The target is small ribosomal subunit protein bS18: MTYFRKRLSPIKPGEPIDYKDVELLRKFITERGKILPRRITGLTSQQQRALTRSIKRARLLALLPFVNKEG

The starting antibody Fv, numbered sequentially along each chain: VH: QVQLVQSGAEVKKPGASVKVSCKASGYNFADHMINWMRQAPGQGLEWMGWIILDIGEKTYADKFQGRVTFTLDTSISTAYMELSRLRSDDTAVYYCARNAEDNTALKYWGQGTLVTVSS VL: DVVMTQSPLSLPVTLGQPASISCRSSQSLLLSYGNTSLHWYLQKPGQSPQLLIYLVSNRLNGVPDRFSGSGSGTDFTLKISRVEAEDVGVYYCMQILNGRITFGQGTKLEIK

Modelled complex:
């Protein structure tokens, strides 16, 4: 049986993360908008920090959701 | 706590430039962005653009493209808006504002800076 | 850009009576992935605008519960259940789509 498996990391080493690339960034947030922890993303510490900054910028531009505080 | 304090009122002649400052306190200046708005007397609010402070990336509303420049001095936590080639219809109160921590709303506003353009 | 149209532009109200302000966008503000960035501000005479309602329906802490927001897509409403003298001013809706902001024209609320 062949499983479709999610790529470990779609972010290449050394490649800048574009905060405008909403399609990429939303792979790293939950339905409630929370940024996935590094243990789930499989990114390096440097990549995870860059991802977090990019997501926070995208939120400010209304491109991605903030964490939903109300259910 | 979070405060945005703007420079004082200015009187300018047509053709001149004006530079309005917005000094931030109570938060990490580099972690946010600043929006600029203006309001002509008796008129509504008009968005002029924004600057993302840590990378200096800017967007200007189309109406102001080519006449407005946003700059910053992170050492004193201050953002600047410069408007050139002033006309009488640029007479307005100019505002800086910062978004909320957990949503896109403009929660924190400066007190406004009246710029009067008259001959 | 997205055009935001408010109605009415002038709203005289008797103290203690309800008030309702409509805001319509030229494009849907509903996103498949993201928040509807539609916010309401009050500008009291001589003051800077102040945030009342964010993301359509959320009251900012400290805003009285007589204020409520609702709507979706292109049609949004701010309601005041019982108008008080301190509610006088100009109300603006504001939207953000793709990093660009537009305001409604404003609704001037006044007593009587």
């Amino acid at each position: 049986m062949t499983y479709f498996r999610k790529r470990l990391s779609p972010i290449k080493p050394g490649e800048p993360i574009d905060y405008k690339d909403v399609e990429l960034l939303r792979k790293f947030i939950t339905e409630r908008g929370k940024i996935l922890p590094r243990r789930i993303t499989g990114l390096t510490s440097q990549q995870q920090r860059a991802l977090t900054r990019s997501i926070k910028r995208a939120r400010l531009l209304a491109l991605l959701p903030f964490v939903n505080k109300e259910g | 706590q979070v405060q945005l304090v703007q420079s004082g009122a200015e009187v300018k002649k047509p053709g001149a430039s004006v530079k309005v400052s917005c000094k931030a306190s109570g938060y990490n200046f580099a972690d946010h962005m600043i929006n600029w708005m203006r309001q002509a007397p008796g008129q509504g609010l008009e968005w002029m653009g924004w600057i993302i402070l840590d990378i200096g990336e800017k967007t200007y509303a189309d109406k102001f493209q080519g006449r407005v420049t946003f700059t910053l001095d992170t050492s004193i936590s201050t953002a600047y808006m410069e408007l050139s080639r002033l006309r009488s219809d640029d007479t307005a109160v100019y505002y800086c504002a910062r978004n909320a921590e957990d949503n896109t709303a403009l929660k924190y506003w400066g007190q406004g800076t009246l710029v009067t353009v008259s001959s | 850009d997205v055009v935001m149209t408010q109605s009415p532009l002038s709203l005289p109200v008797t103290l203690g009576q309800p008030a309702s302000i409509s805001c319509r966008s030229s494009q849907s503000l509903l996103l498949s992935y993201g928040n509807t960035s539609l916010h309401w501000y009050l500008q009291k005479p001589g003051q800077s605008p102040q945030l009342l309602i964010y993301l359509v329906s959320n009251r900012l802490n400290g805003v009285p519960d007589r204020f409520s927001g609702s709507g979706s897509g292109t049609d949004f409403t701010l309601k005041i259940s019982r108008v008080e003298a301190e509610d006088v001013g100009v109300y603006y809706c504001m939207q953000i789509l793709n990093g660009r902001i537009t305001f409604g024209q404003g609704t001037k609320l006044e007593i009587k």

All structures and binding effects described here come from prediction, not measurement.

Problem: Does VH E101D make this binder stickier to the target?

Solution: Yes, it is predicted to be stickier, and this candidate becomes the parent. Glutamate and the shorter aspartate both merely graze target Phe66 from CDR-H3, so the benefit may be indirect. VL Tyr33 trades packing against target Arg26 for packing and a backbone hydrogen bond at Ala62, while VL Asn35 loses its bond to the target's Phe66 backbone.

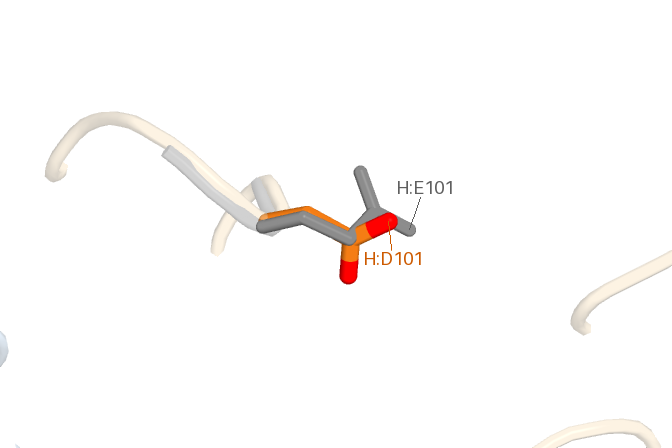
VH E101D, old side chain gray and new orange; target residues, otherwise blue, are too distant to appear. Only one of the repeated predictions is pictured each time, with dashes for its possible hydrogen bonds; the discussion ignores those that don't recur across predictions.

Problem: How would you describe the impact of VH I52V/VL Y33A on binding?

Solution: Strongly negative, by prediction. In the parent, VH Ile52 rests against target Tyr19 and Arg57, and VL Tyr33 covers target Ala62, Leu64 and Pro65. Shrinking both plausibly removes too much packing, but no reliable complex emerges to show this.

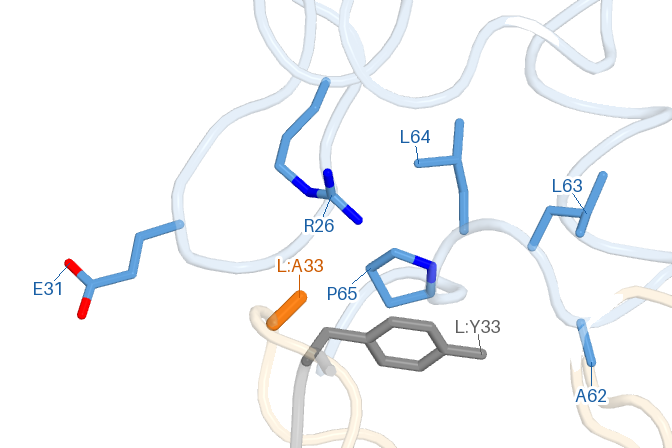
VL Y33A with target Arg26 and Ala62 through Pro65.

Problem: Does VH D102F/VL S32G improve binding, or is it a liability?

Solution: Neither; it is modelled as neutral, and the parent stays. VH Asp102 only brushes target Phe66, whereas phenylalanine lies against Asn68. That may offset two losses: VL Ser32's hydrogen bond to target Arg26, and VH Met33's contact with target Leu61.

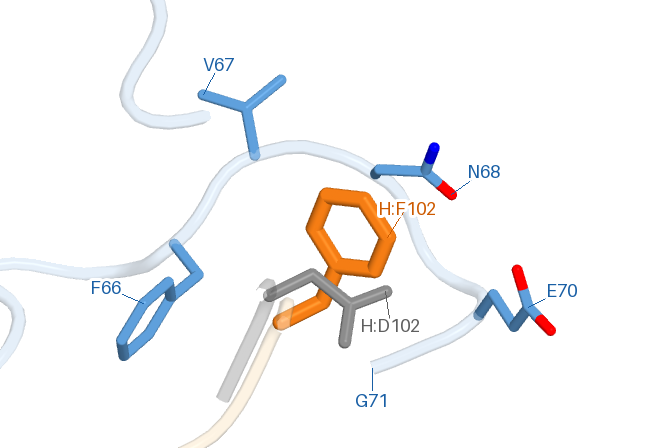
VH D102F with target Phe66, Val67 and Asn68.

Problem: Before VH N103G goes on the order sheet, does it hurt binding?

Solution: Yes, predicted binding suffers badly, and the binder cannot be placed with confidence. VH Asn103 hardly reaches target Phe66, so contacts do not explain this. Glycine may make CDR-H3 too flexible.

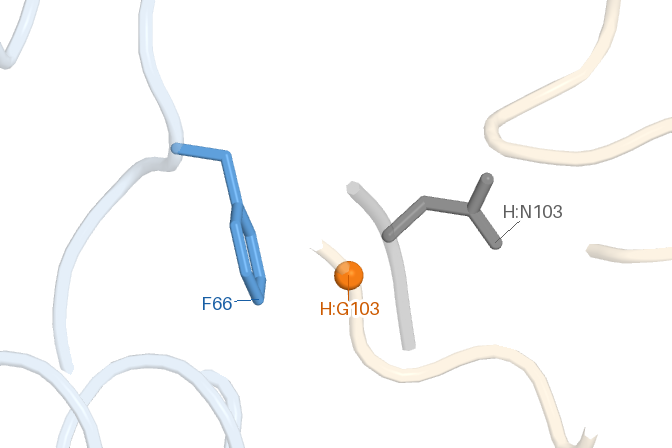
VH N103G with target Phe66.

Problem: Is VH A30L/M33L likely to make the binder stickier?

Solution: Yes, stickier in the model, and both CDR-H1 mutations carry forward. VH Leu33 meets target Leu60 and Leu61 just as methionine does, while position 30 makes no lasting contact either way. The less flexible leucine may suit this hydrophobic patch, though neither mutation is tested alone.

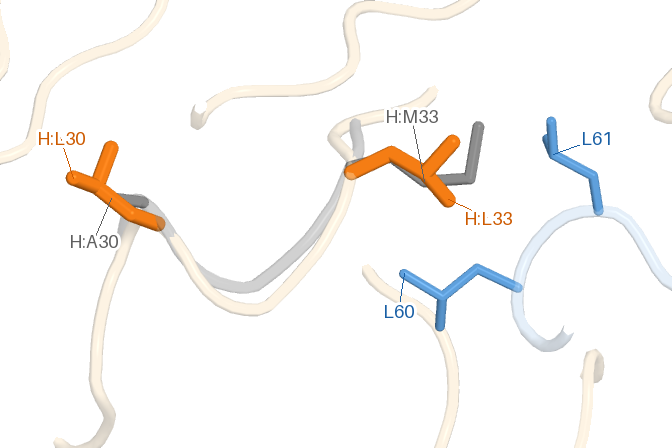
VH A30L/M33L with target Leu60 and Leu61.

Problem: Relative to the parent, is VH H32Y/T104A a tighter or a looser binder?

Solution: Tighter, as computed, making this the new parent. VH Tyr32 settles against target Leu60, which histidine only skims, and VH Ala104 keeps threonine's contact with target Ala62. VH Asn99 also gains a hydrogen bond to the Leu60 backbone. Fuller engagement of that leucine may explain the pair's gain.

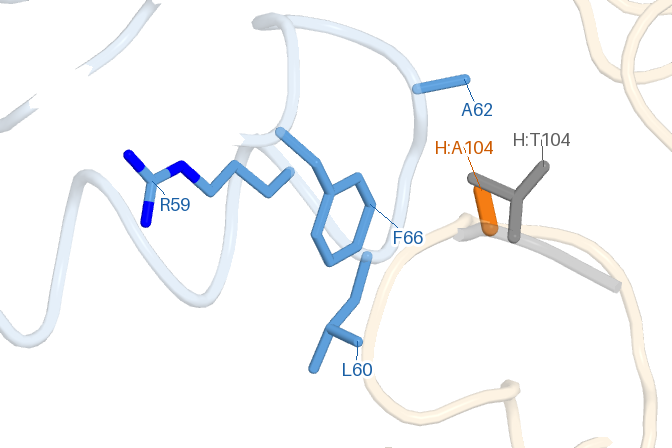
VH T104A with target Leu60, Ala62 and Phe66.

Problem: Does VH D54Y/VL Y33V make this binder stickier?

Solution: No, it is predicted to be far less sticky, with no dependable bound arrangement. Tyrosine lacks the charge for VH Asp54's salt bridge to target Arg57. Valine lacks VL Tyr33's hydroxyl and its broad ring, which spans target Ala62 through Pro65. Either loss could be responsible.

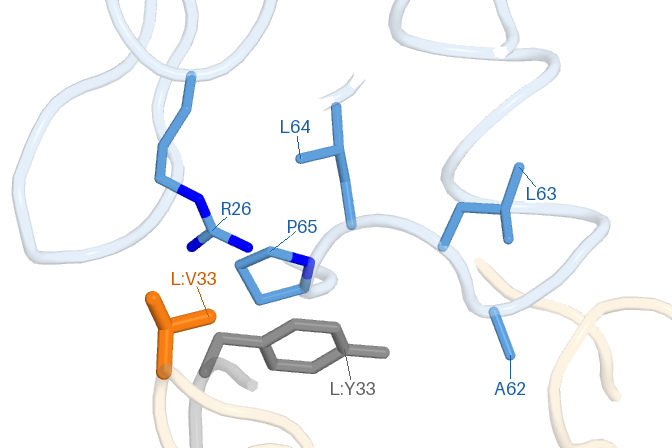
VL Y33V with target Arg26 and Ala62 through Pro65.

Problem: How would you describe the impact of VH W50V/N99M?

Solution: Negative, the prediction suggests. VH Trp50 leans on target Leu61, and the smaller valine loses that contact. VH Met99 still touches target Leu60 but gives up asparagine's hydrogen bond to its backbone. Both losses may contribute.

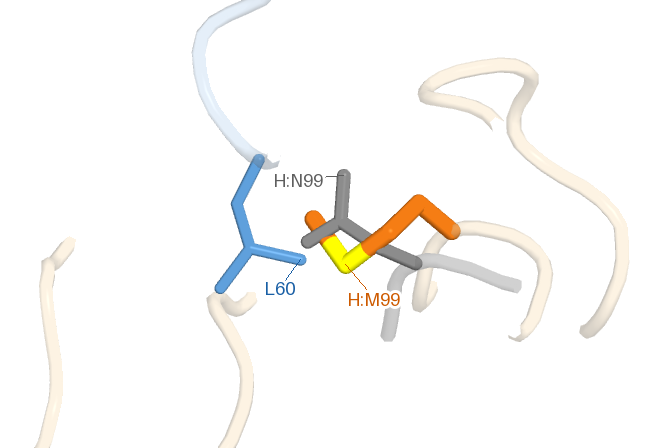
VH N99M with target Leu60.

Problem: Does VH D101I/VL N35W improve binding, or is it a liability?

Solution: It is a predicted liability. VL Trp35 contacts target Ala62, Leu64 and Pro65, where asparagine just grazes Pro65, but VL Tyr33 loses Leu64. VH Ile101, like aspartate, scarcely meets target Phe66. The tryptophan may crowd its neighbor, or CDR-H3 may prefer an acidic residue at 101.

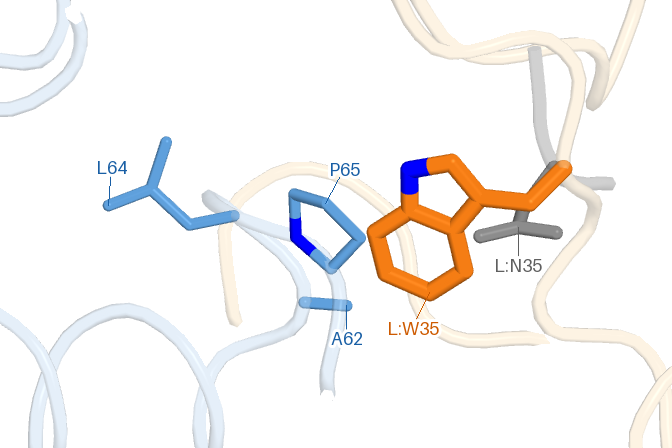
VL N35W with target Ala62, Leu64 and Pro65.

Problem: Before VH D102L is ordered, does it hurt binding?

Solution: Yes, computed binding suffers greatly. In this parent, VH Asp102 packs against target Lys69 and forms a salt bridge with it. Leucine instead makes a backbone hydrogen bond to target Glu70. VL Asn35 and Leu55 gain contact with target Phe66, while VL Tyr33 loses target Leu64 and Pro65. The missing charge pair probably matters; the neutral candidate containing D102F comes from a parent without that bridge.

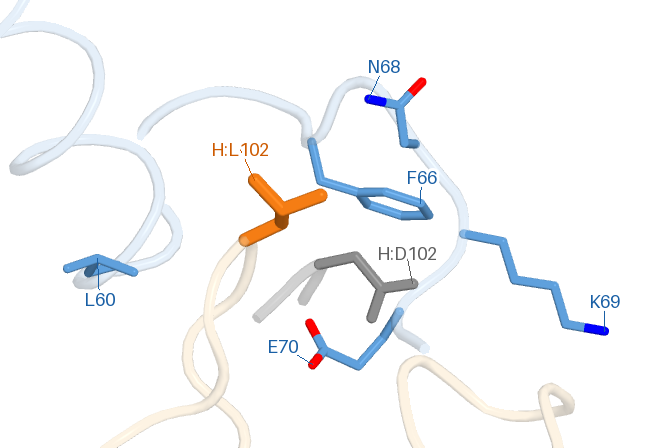
VH D102L with target Phe66, Lys69 and Glu70.

Problem: Is VH I55L/D102L likely to make the binder stickier?

Solution: No, it is expected to be much less sticky. VH Leu55 retains isoleucine's contacts with target Tyr19 and Arg57, but the Lys69 bridge disappears again. VH Asp101 now sits near the like-charged target Glu70, and target Leu60 loses VH Tyr32's packing and VH Asn99's hydrogen bond. New packing by VH Ala100 and Asn103 apparently cannot compensate.

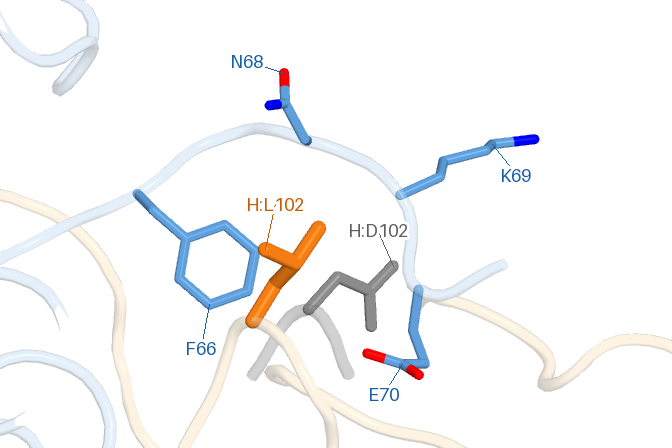
VH D102L with target Asn68, Lys69 and Glu70.

Problem: Relative to the parent, is VH A104G/VL S37T tighter or looser?

Solution: Far looser, in the model. Glycine gives up VH Ala104's packing against target Ala62, although VL Thr37 engages that residue more than serine does. VH Tyr32's packing and Asn99's hydrogen bond at target Leu60 also vanish, perhaps because CDR-H3 shifts.

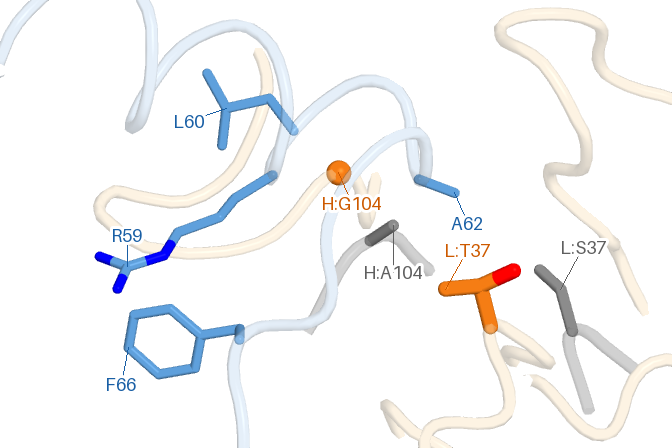
VH A104G/VL S37T with target Leu60, Ala62 and Phe66.

Problem: Does VH I52Y/N103L make this binder stickier?

Solution: No, predicted binding drops sharply. VH Tyr52 keeps isoleucine's contact with target Arg57 but not Tyr19, and VH Ile55 loses Arg57. VH Leu103 presses against target Phe66, which asparagine only brushes; VL contacts grow there too, though VL Tyr33 loses target Leu64. Gains around Phe66 seem unable to repay these losses.

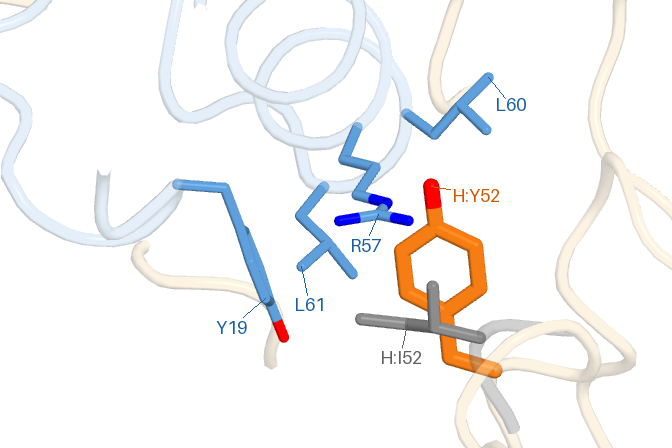
VH I52Y with target Tyr19, Arg57, Leu60 and Leu61.

Problem: How would you describe the impact of VH I55F/VL L31S?

Solution: Negative, as modelled. VH Ile55 touches both target Tyr19 and Arg57, whereas phenylalanine keeps only Arg57. Serine drops VL Leu31's faint contact with target Ala62. The flat ring may fit poorly, but the two effects cannot be separated.

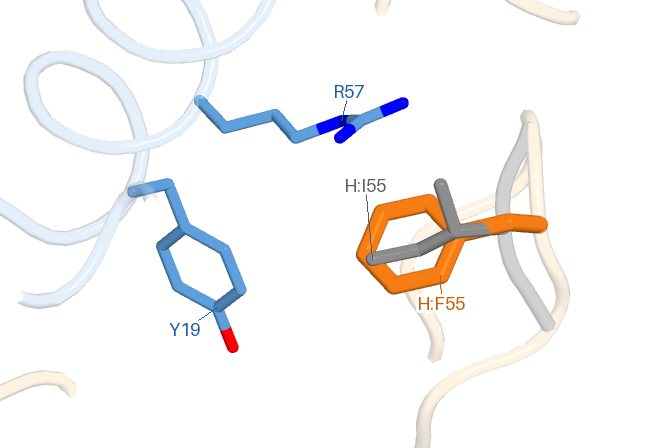
VH I55F with target Tyr19 and Arg57.

Problem: Does VH N99L/A100M improve binding, or is it a liability?

Solution: It is a large predicted liability. VH Leu99 stays against target Leu60 without asparagine's hydrogen bond. VH Met100 loses alanine's slight touch on Leu60, and VH Ile55 loses target Tyr19. As with N99M, nonpolar packing seems a poor substitute for the amide, though both candidates carry a second mutation.

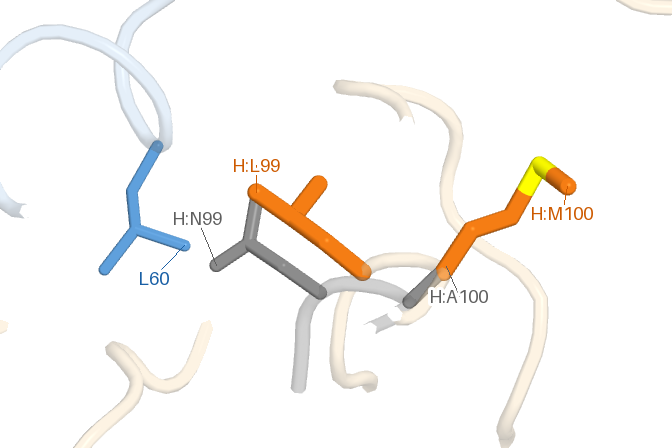
VH N99L/A100M with target Leu60.

The best candidate overall carries VH A30L/H32Y/M33L/E101D/T104A. It has a confidently modelled interface and is predicted to bind far better than the start.

Its sequence: VH: QVQLVQSGAEVKKPGASVKVSCKASGYNFLDYLINWMRQAPGQGLEWMGWIILDIGEKTYADKFQGRVTFTLDTSISTAYMELSRLRSDDTAVYYCARNADDNAALKYWGQGTLVTVSS VL: DVVMTQSPLSLPVTLGQPASISCRSSQSLLLSYGNTSLHWYLQKPGQSPQLLIYLVSNRLNGVPDRFSGSGSGTDFTLKISRVEAEDVGVYYCMQILNGRITFGQGTKLEIK

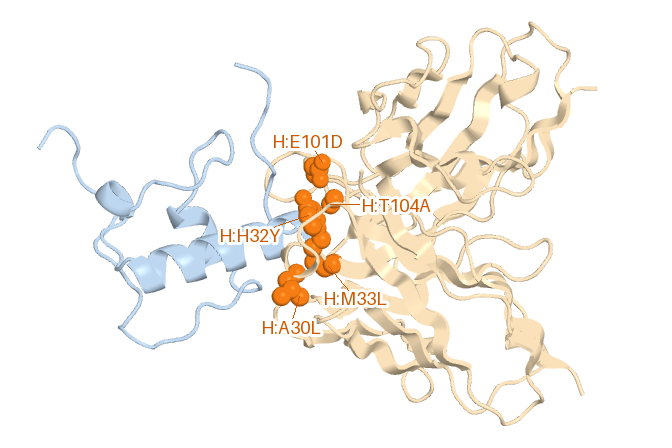
The final complex, target pale blue and binder pale orange, with side chains that differ from the start as orange spheres.

The predictions favor a binder that surrounds the target's hydrophobic stretch from Leu60 to Pro65. VH Tyr32, Leu33 and Trp50 cover the helical Leu60 and Leu61, with VH Asn99 supplying an amide for the target backbone. Small VH Ala104 and aliphatic VL Ile96 meet target Ala62, and aromatic VL Tyr33 spreads along the adjoining loop.

Around this center, they favor isoleucines at VH 52 and 55 against target Tyr19 and Arg57. Acidic VH Asp54, Glu57 and Asp102 pair with target Arg57, Lys20 and Lys69, respectively, and VL Ser32 hydrogen-bonds to target Arg26.

Single mutations argue against glycine at VH 103 and leucine at VH 102. Paired mutations argue, less directly, against shrinking VL Tyr33 or VH Trp50, aromatics at VH 52, 54 or 55, nonpolar residues at VH 99, and glycine at VH 104. Added hydrophobic contact brings no predicted gain when it comes at the expense of these interactions.